# A nanobody against thiamine diphosphokinase

The surface this binder covers is a mostly helical patch of thiamine diphosphokinase from Lactobacillaceae, bordered by loops and a strand. It mixes acidic, basic and nonpolar side chains.

Target sequence: MKRVNLLAGGPIEQWAPELQKPTQITGQWVTADRGTWRLLQKGIVPTVAVGDFDSLTPAERQQVQEQVGDIRAVQAEKDETDTQLALSIALEELAADQVVIYGATGGRLDHFLANLFMPLEERFKPFLNRLEMRDSQNTIRFYLPGDYQIAKEVDKKYLAFIPLTPTTDLNLIDEKYPLHHFDTEVPISWASNEFIGATGRFNFKTGIVAVIQSTD

Starting nanobody: QVQLVESGGGLVQAGGSLRLSCAASGRTSSLRAMGWFRQAQGKEREFVATIFEISRFAYYTNSVKGRFTISRDDATNTVYLQMNSLKPEDTAIYYCAAITIESRGNYYDPDSYAYWGQGTQVTVSS

Predicted starting complex, target first:
Amino acid sequence: MKRVNLLAGGPIEQWAPELQKPTQITGQWVTADRGTWRLLQKGIVPTVAVGDFDSLTPAERQQVQEQVGDIRAVQAEKDETDTQLALSIALEELAADQVVIYGATGGRLDHFLANLFMPLEERFKPFLNRLEMRDSQNTIRFYLPGDYQIAKEVDKKYLAFIPLTPTTDLNLIDEKYPLHHFDTEVPISWASNEFIGATGRFNFKTGIVAVIQSTD
Amino acid sequence: QVQLVESGGGLVQAGGSLRLSCAASGRTSSLRAMGWFRQAQGKEREFVATIFEISRFAYYTNSVKGRFTISRDDATNTVYLQMNSLKPEDTAIYYCAAITIESRGNYYDPDSYAYWGQGTQVTVSS
């Protein structure tokens, strides 16, 4: 299993706790925007950094250019973000089996929604089951139709199932609040569910479902 | 399944140009890269150029950098290799190849490529 970590530019106060010691996180790093500078300040040189770094001071920009051997920028005529480009590099060039995305939440809601919707884009959809987003309170994973058993994360009390697209036959089988044969044409959040034990089972026939494990 | 069909090979004088095409058909949404390898008579197949499907970054072997350009047309699922300033040592059979999203291999390793075309001959006369 090849893990690649993607650090985007979201606020540090929303970082997952493991980012206090990111040298203990396995895998290569790809960074976007301000995530590049922040990872360097933690003593890690990313394999690839994406951005033009306009938000950095000239001195900060110089350090990035001196330390990072592979810097990419979004082409001016393409309508994509640095995070989208970073994700494509992680999936295609680094051939990641898993991409863990940090720094994708907090701050402006329009940036968060853009990140949340990336797995739904036609270009990323074939990879969506490889994507995980993490922050200080949340782990988000994405699922194509199937039957799944998921493990409870130790520090996460709550469990949510969120059809992101039209979805048929969603079943929550052994969670605290079961659901049977649920269909929807619109996104809905089945929030504040919980694991009964160490695992939970769910399945569905069509659609794309996000599953969020969270804590206060 | 994916099928790859090359075209555009031929005979050209040194210093000339040639454009190869590779049309992909079938389950092309399962691909993460398409590229070109070449094999000169009596030699092993060698990497020439590859372009990634989403990022569109391209990589080239050193001997062709600045002379060859790989590009992609999404409307026709076709990858092109524009070969300029051709040299006699560029003479080879050129193969189109593709890497699937399941492959973990590097783009310069022929073992990473699941699909191969039939090859097209390029001959550069001195």
């Amino acid at each position: 299993m090849k893990r690649v970590n993607l650090l985007a530019g979201g606020p540090i106060e929303q970082w997952a706790p493991e980012l206090q010691k990111p040298t203990q996180i396995t895998g290569q790093w790809v960074t976007a925007d301000r995530g590049t500078w922040r990872l360097l300040q933690k003593g890690i040189v990313p394999t690839v950094a994406v951005g033009d770094f306009d938000s950095l001071t000239p001195a900060e920009r110089q350090q990035v250019q001196e330390q990072v051997g592979d810097i990419r920028a979004v082409q001016a005529e393409k309508d994509e973000t640095d995070t989208q480009l970073a994700l494509s590099i992680a999936l295609e060039e680094l051939a990641a089996d898993q991409v863990v995305i940090y720094g994708a939440t907090g701050g402006r809601l329009d940036h968060f929604l853009a990140n949340l919707f990336m797995p739904l884009e036609e270009r990323f959809k074939p990879f969506l089951n490889r994507l995980e987003m993490r922050d200080s309170q949340n782990t988000i994973r994405f699922y194509l139709p199937g039957d799944y058993q998921i493990a409870k994360e130790v520090d996460k009390k709550y469990l949510a199932f969120i059809p992101l697209t039209p979805t048929t036959d969603l079943n929550l089988i052994d969670e605290k609040y079961p659901l049977h044969h649920f269909d929807t044409e619109v996104p809905i959040s089945w929030a504040s569910n919980e694991f009964i034990g160490a695992t939970g089972r769910f399945n569905f026939k069509t659609g794309i479902v996000a599953v969020i494990q969270s804590t206060d | 399944q994916v099928q790859l069909v090359e075209s555009g090979g031929g005979l050209v004088q040194a210093g000339g140009s040639l454009r190869l095409s590779c049309a992909a058909s079938g389950r092309t949404s399962s691909l993460r890269a398409m590229g070109w390898f070449r094999q000169a008579q009596g030699k092993e197949r060698e990497f020439v150029a590859t372009i990634f499907e989403i990022s569109r970054f391209a990589y080239y072997t050193n001997s062709v950098k600045g002379r060859f350009t790989i590009s992609r047309d999404d409307a026709t699922n076709t990858v092109y290799l524009q070969m300029n300033s051709l040299k006699p040592e560029d003479t080879a059979i050129y193969y189109c190849a593709a890497i699937t999203i399941e492959s973990r291999g590097n783009y310069y390793d022929p073992d990473s490529y699941a699909y191969w075309g039939q090859g097209t001959q390029v001959t550069v006369s001195s």

Residues are numbered sequentially along each chain, not by an antibody scheme. Structures and outcomes are all computed rather than measured, with each effect taken from a comparison of predicted interfaces. Every design is made from the baseline, the best sequence so far, and judged against it.

## CDR2 and CDR3 against the helices

Problem. How does the nanobody respond to I54S in CDR2?

Solution. It comes out behind in the prediction. I54 lies against the target's S88, E92, R123, F124 and F127, and its backbone hydrogen-bonds to E92. With serine, the complex cannot be modelled reliably. A small polar side chain probably leaves the two phenylalanines poorly covered.

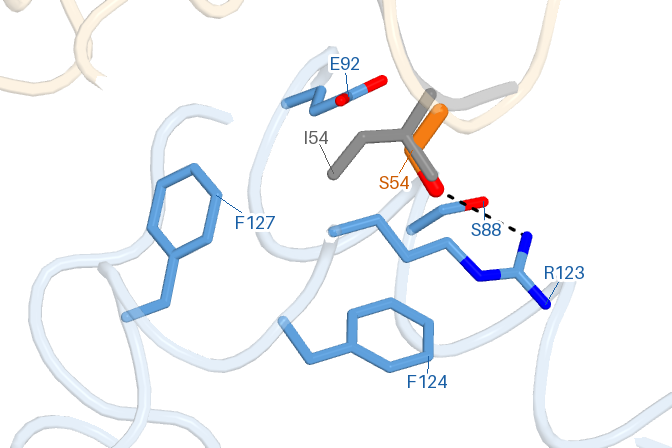
The site of I54S near target S88, E92, R123, F124 and F127, with the old side chain gray, the new one orange and target residues blue. In every panel, a dashed line is a polar contact in that particular model; the text counts only contacts that most of the models share.

Problem. What follows from F57H, also in CDR2?

Solution. The prediction puts this design behind. F57 rests on the target's R72, L85 and I89, whereas the histidine variant has no dependable placement. Histidine keeps a ring but is more polar, which may suit this partly greasy spot poorly.

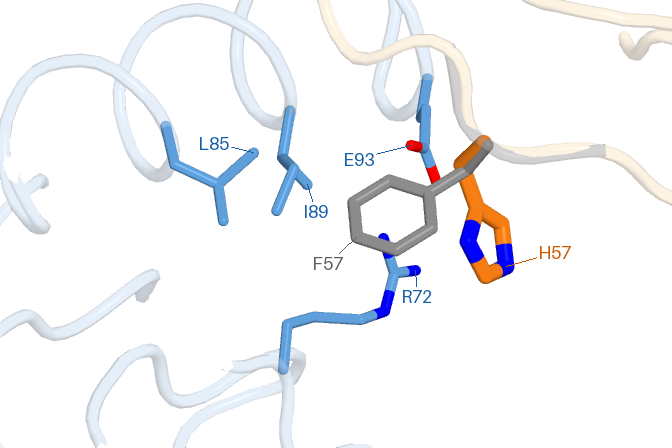
F57H with target R72, L85, I89 and E93.

Problem. What does F52Y do in CDR2?

Solution. This design also comes out behind. F52 lies across the target's E92 and E93, and with tyrosine the binder's position becomes uncertain. The only addition is a hydroxyl, so there may be little spare room around the ring.

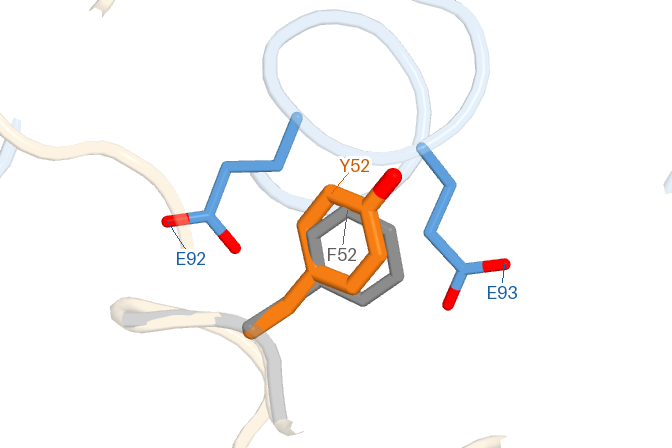
F52Y, laid onto the baseline's pose, with target E92 and E93.

Problem. How does I101M in CDR3 compare?

Solution. It falls behind in the prediction. I101 touches the target's F127, and its backbone hydrogen-bonds to R130. Methionine yields no trustworthy arrangement. Both residues are nonpolar, so the stiffer, branched shape of isoleucine may be what matters.

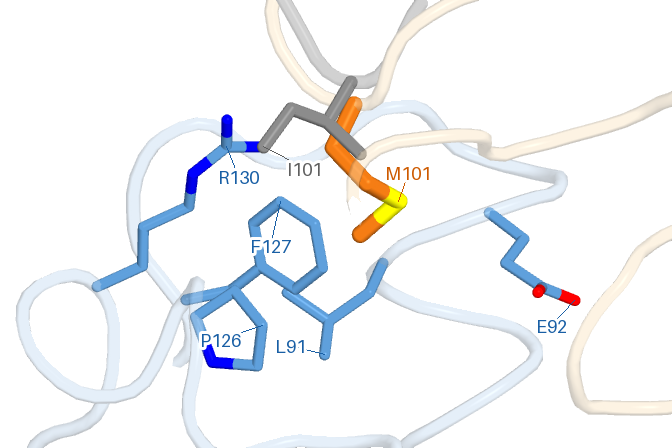
I101M with target L91, E92, P126, F127 and R130.

Problem. What happens when F52L, S55D and R56Y are combined in CDR2?

Solution. The combination comes out behind. In the baseline, F52 covers the target's E92 and E93, the S55 backbone bonds to E92, and R56 grazes K78. The variant cannot be placed with confidence. Aspartate beside two glutamates could be repelled, but no mutation can be singled out. The starting sequence remains the baseline.

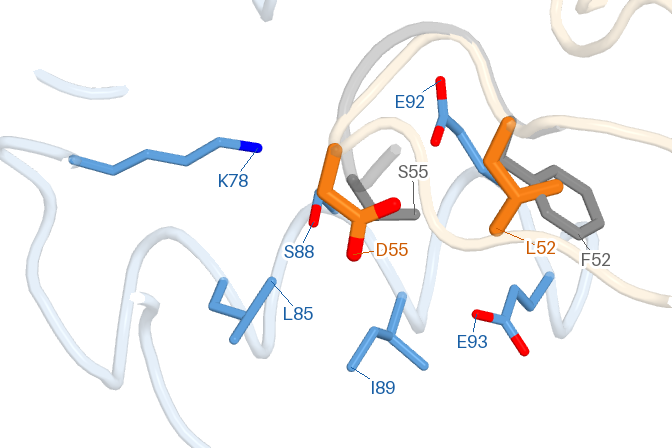
S55D and F52L, laid onto the baseline's pose, with target K78, S88, I89, E92 and E93.

## The CDR2 backbone

Problem. What is the effect of E53M in CDR2?

Solution. The design comes out far ahead in the prediction, and M53 is carried forward. Glutamate and methionine make the same backbone hydrogen bond to the target's E92, so the contacts do not explain the gain. Plausibly, removing a negative charge next to E92 relieves repulsion.

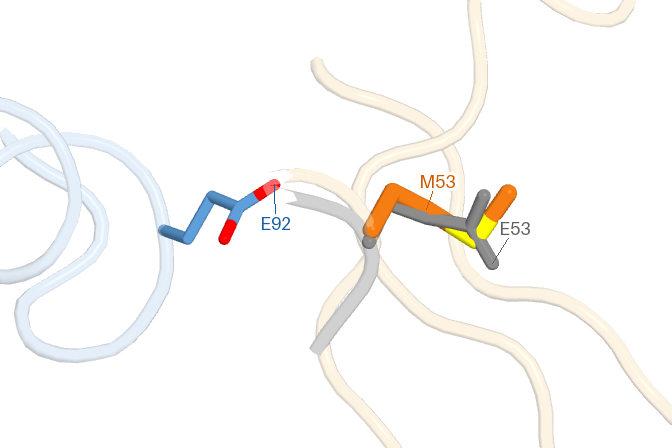
E53M with target E92.

Problem. How does S55N fare in the same loop?

Solution. It lands far behind. The S55 backbone bonds to the target's E92, but with asparagine no reliable complex emerges. Asparagine is neutral, so its greater bulk close to the helix is a likelier cause than charge.

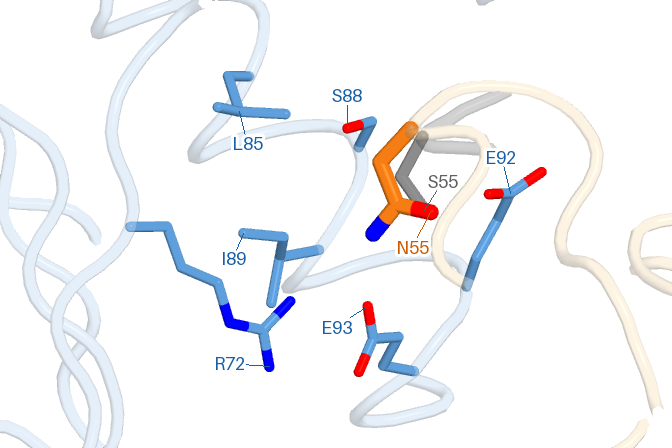
S55N, laid onto the baseline's pose, with target S88, I89, E92 and E93.

## The margins of the interface

Problem. What does T100S do in CDR3?

Solution. The prediction places it ahead, and S100 joins the baseline. Neither threonine nor serine touches the target consistently, so the contacts offer no explanation. Losing a methyl group might alter how the loop presents the neighbouring I101.

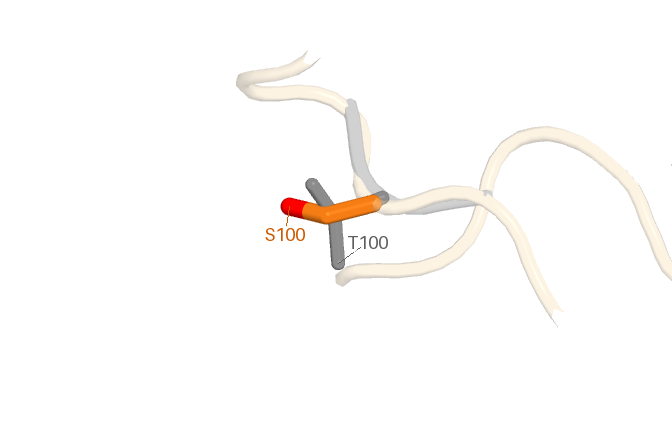
T100S, with no target residue close enough to be drawn.

Problem. How does F57S in CDR2 turn out?

Solution. It comes out ahead and is kept. The phenylalanine's packing against the target's R72, L85 and I89 gives way to hydrogen bonds from serine to R72 and E93. The binder's S55 also gains contact with S88 and a hydrogen bond to E93, while its R56 now sits near the similarly positive K78.

A ring is evidently not required here. A small hydroxyl group may let the loop settle in a way that bulkier histidine does not, although histidine was tried on an earlier baseline.

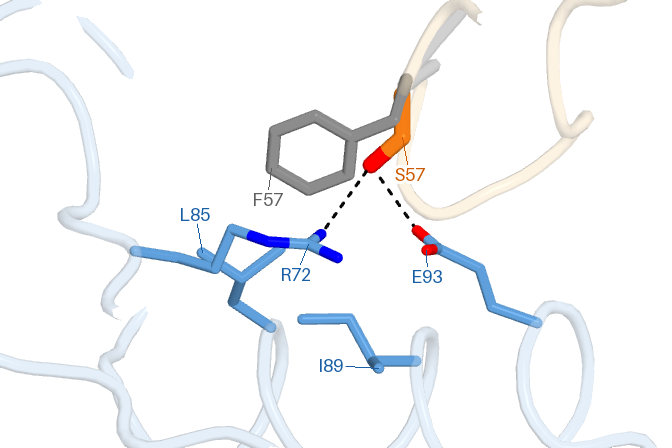
F57S with target R72, L85, I89 and E93.

## The tip of CDR2

Problem. What comes of I54L and S55A in CDR2, together with Y108K in CDR3?

Solution. This design comes out ahead in the prediction, and all three mutations enter the baseline. L54 keeps isoleucine's contacts with the target's E92, R123 and F124 but gives up S88 and F127. A55 loses serine's hydrogen bond to E93 and nestles against S88, I89 and E93. Both positions retain their backbone bonds to E92.

Position 108 has no lasting contact before or after. Elsewhere, the binder's R56 now leans on K78, and its S57 loses the bond to R72. A methyl group plausibly suits I89, but the gain belongs to the set as a whole.

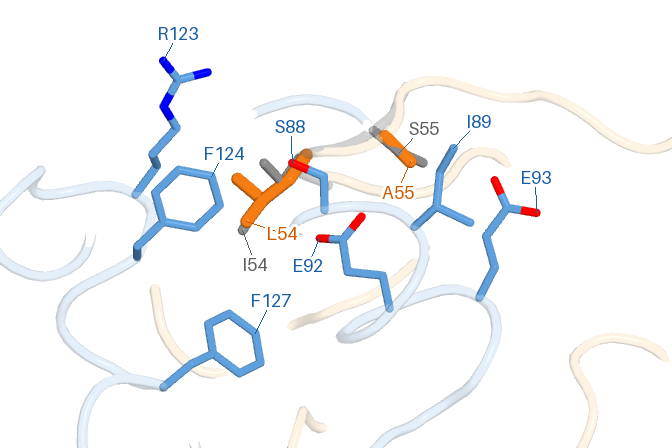
I54L and S55A with target S88, I89, E92, E93, R123, F124 and F127.

Problem. Where does A55K leave the design?

Solution. It ends up far behind in the prediction. A55 fits against the target's S88, I89 and E93 with its backbone bonded to E92, and lysine leaves the docking uncertain. A positive charge might seem to suit the glutamates, but, as with asparagine, there is probably too little space.

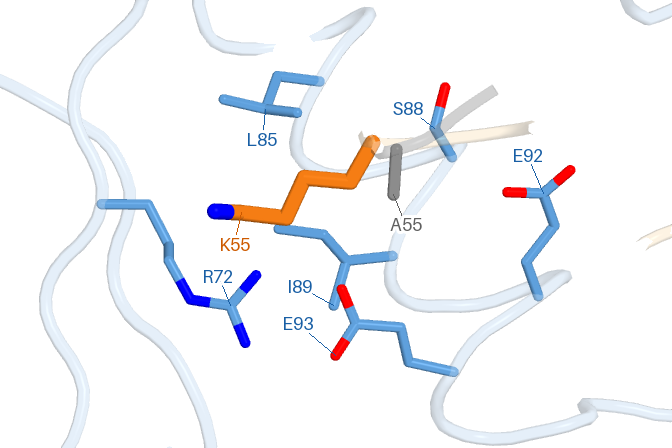
A55K, laid onto the baseline's pose, with target S88, I89, E92 and E93.

Problem. What is the result of L54P?

Solution. The prediction puts it far behind. L54 contacts the target's E92, R123 and F124 and bonds to E92 through its backbone, while the proline variant has no convincing placement. Proline lacks a backbone NH to donate, constrains the loop and has less reach than leucine. Any of these could contribute.

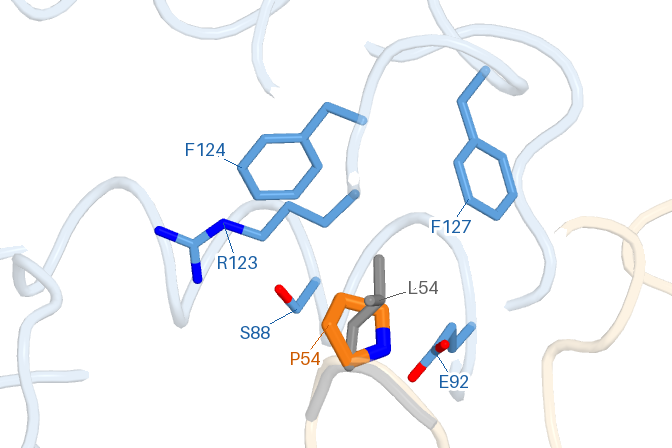
L54P, laid onto the baseline's pose, with target S88, E92, R123, F124 and F127.

## CDR2 and its flanking loops

Problem. How do R32Y in CDR1, M53K in CDR2 and R104K in CDR3 perform together?

Solution. They come out far behind. R32 touches the target's E92 and hydrogen-bonds to its backbone; tyrosine touches E92 and F127 but loses that bond. K53 only brushes E92, without the backbone bond that M53 makes. K104 preserves the salt bridge to D97, loses contact with A95 and no longer sits close to the positive R130. Weaker anchoring to E92 is a reasonable explanation, though the individual effects cannot be separated.

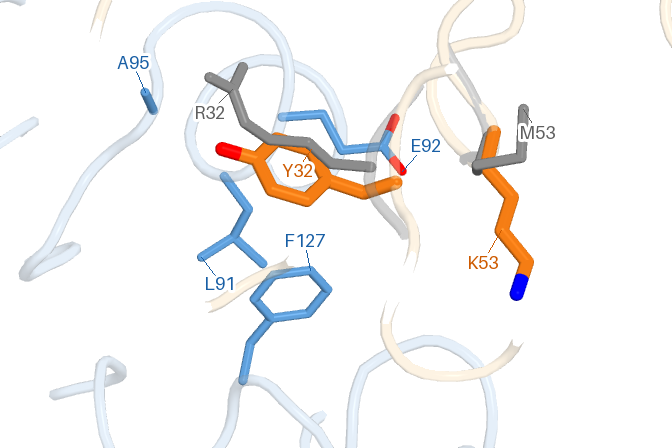
R32Y and M53K with target L91, E92, A95 and F127.

Problem. What happens with F52K and A55R in CDR2, plus S103Y in CDR3?

Solution. The design falls far behind in the prediction. In the baseline, F52 lies over the target's E92 and E93, A55 tucks against S88, I89 and E93, and S103 makes no consistent contact. The variant's position is too uncertain to interpret. Arginine at 55 fits the pattern of larger residues faring poorly there, but losing the ring at 52 or enlarging 103 may also count.

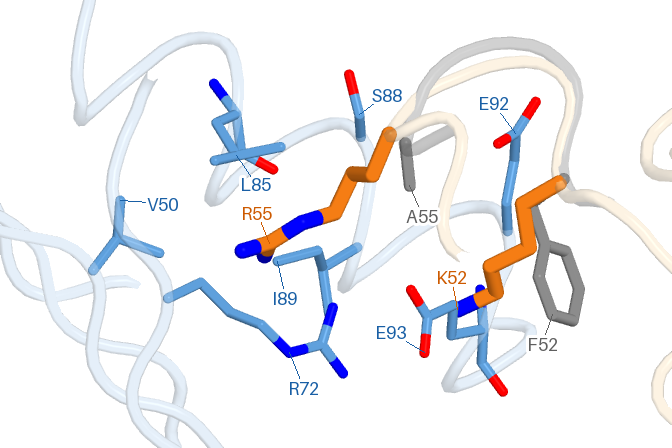
A55R and F52K, laid onto the baseline's pose, with target R72, S88, I89, E92 and E93.

Problem. What does the charge reversal R56E do in CDR2?

Solution. It comes out far behind. R56 rests against the target's K78 despite their like charges, so glutamate might be expected to form a salt bridge. Instead, E56 makes no stable contact and the binder adopts a different pose. The added negative charge may be unwelcome in a loop that faces E92 and E93.

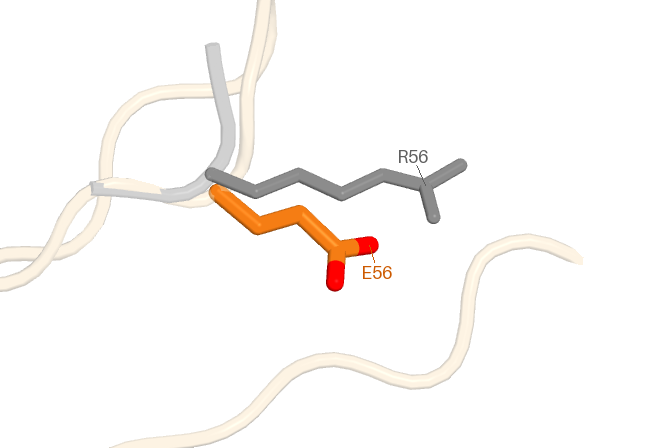
R56E, with the baseline binder laid onto the new pose and no target residue close enough to be drawn.

## What the target wants

The best design carries E53M, I54L, S55A, F57S, T100S and Y108K. It comes out far ahead of the start in the prediction, and its interface is modelled with confidence.

Final nanobody: QVQLVESGGGLVQAGGSLRLSCAASGRTSSLRAMGWFRQAQGKEREFVATIFMLARSAYYTNSVKGRFTISRDDATNTVYLQMNSLKPEDTAIYYCAAISIESRGNYKDPDSYAYWGQGTQVTVSS

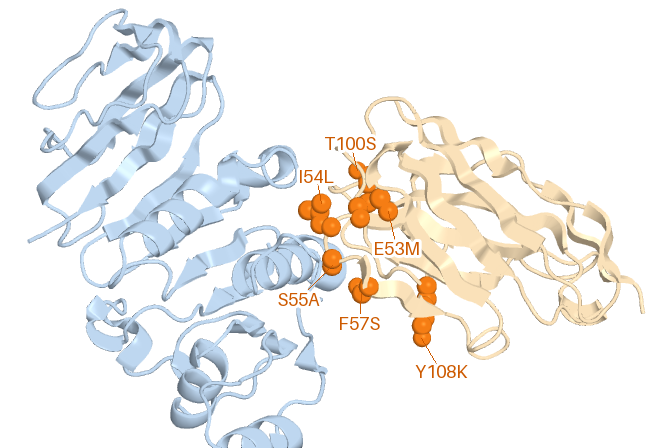
The whole final complex, with the target pale blue, the binder pale orange and the side chains that differ from the start shown as orange spheres.

The predictions favor an interface centred on the target's E92, held by the backbone of binder positions 53 to 55 and flanked by R32 and F52. Within CDR2, they favor phenylalanine at 52, uncharged methionine at 53, leucine or isoleucine at 54 to meet the target's F124, and a very small residue at 55. Arginine at 56 and serine at 57 complete the loop.

The binder's S57 and Y59 hydrogen-bond to the target's E93, and Y59, which was never varied, also bonds to R72. In CDR3, the favored design keeps branched I101 against the target's F127 and a positive residue at 104 opposite D97, with serine at 100 acting indirectly if at all on those contacts.

The predictions disfavor serine or proline at 54, bulk at 55, acidic residues at 53 or 56, tyrosine at 52, histidine at 57 and methionine at 101. Pairing opposite charges is no guide on its own: the modelled interface appears to depend first on CDR2 fitting closely against the helix.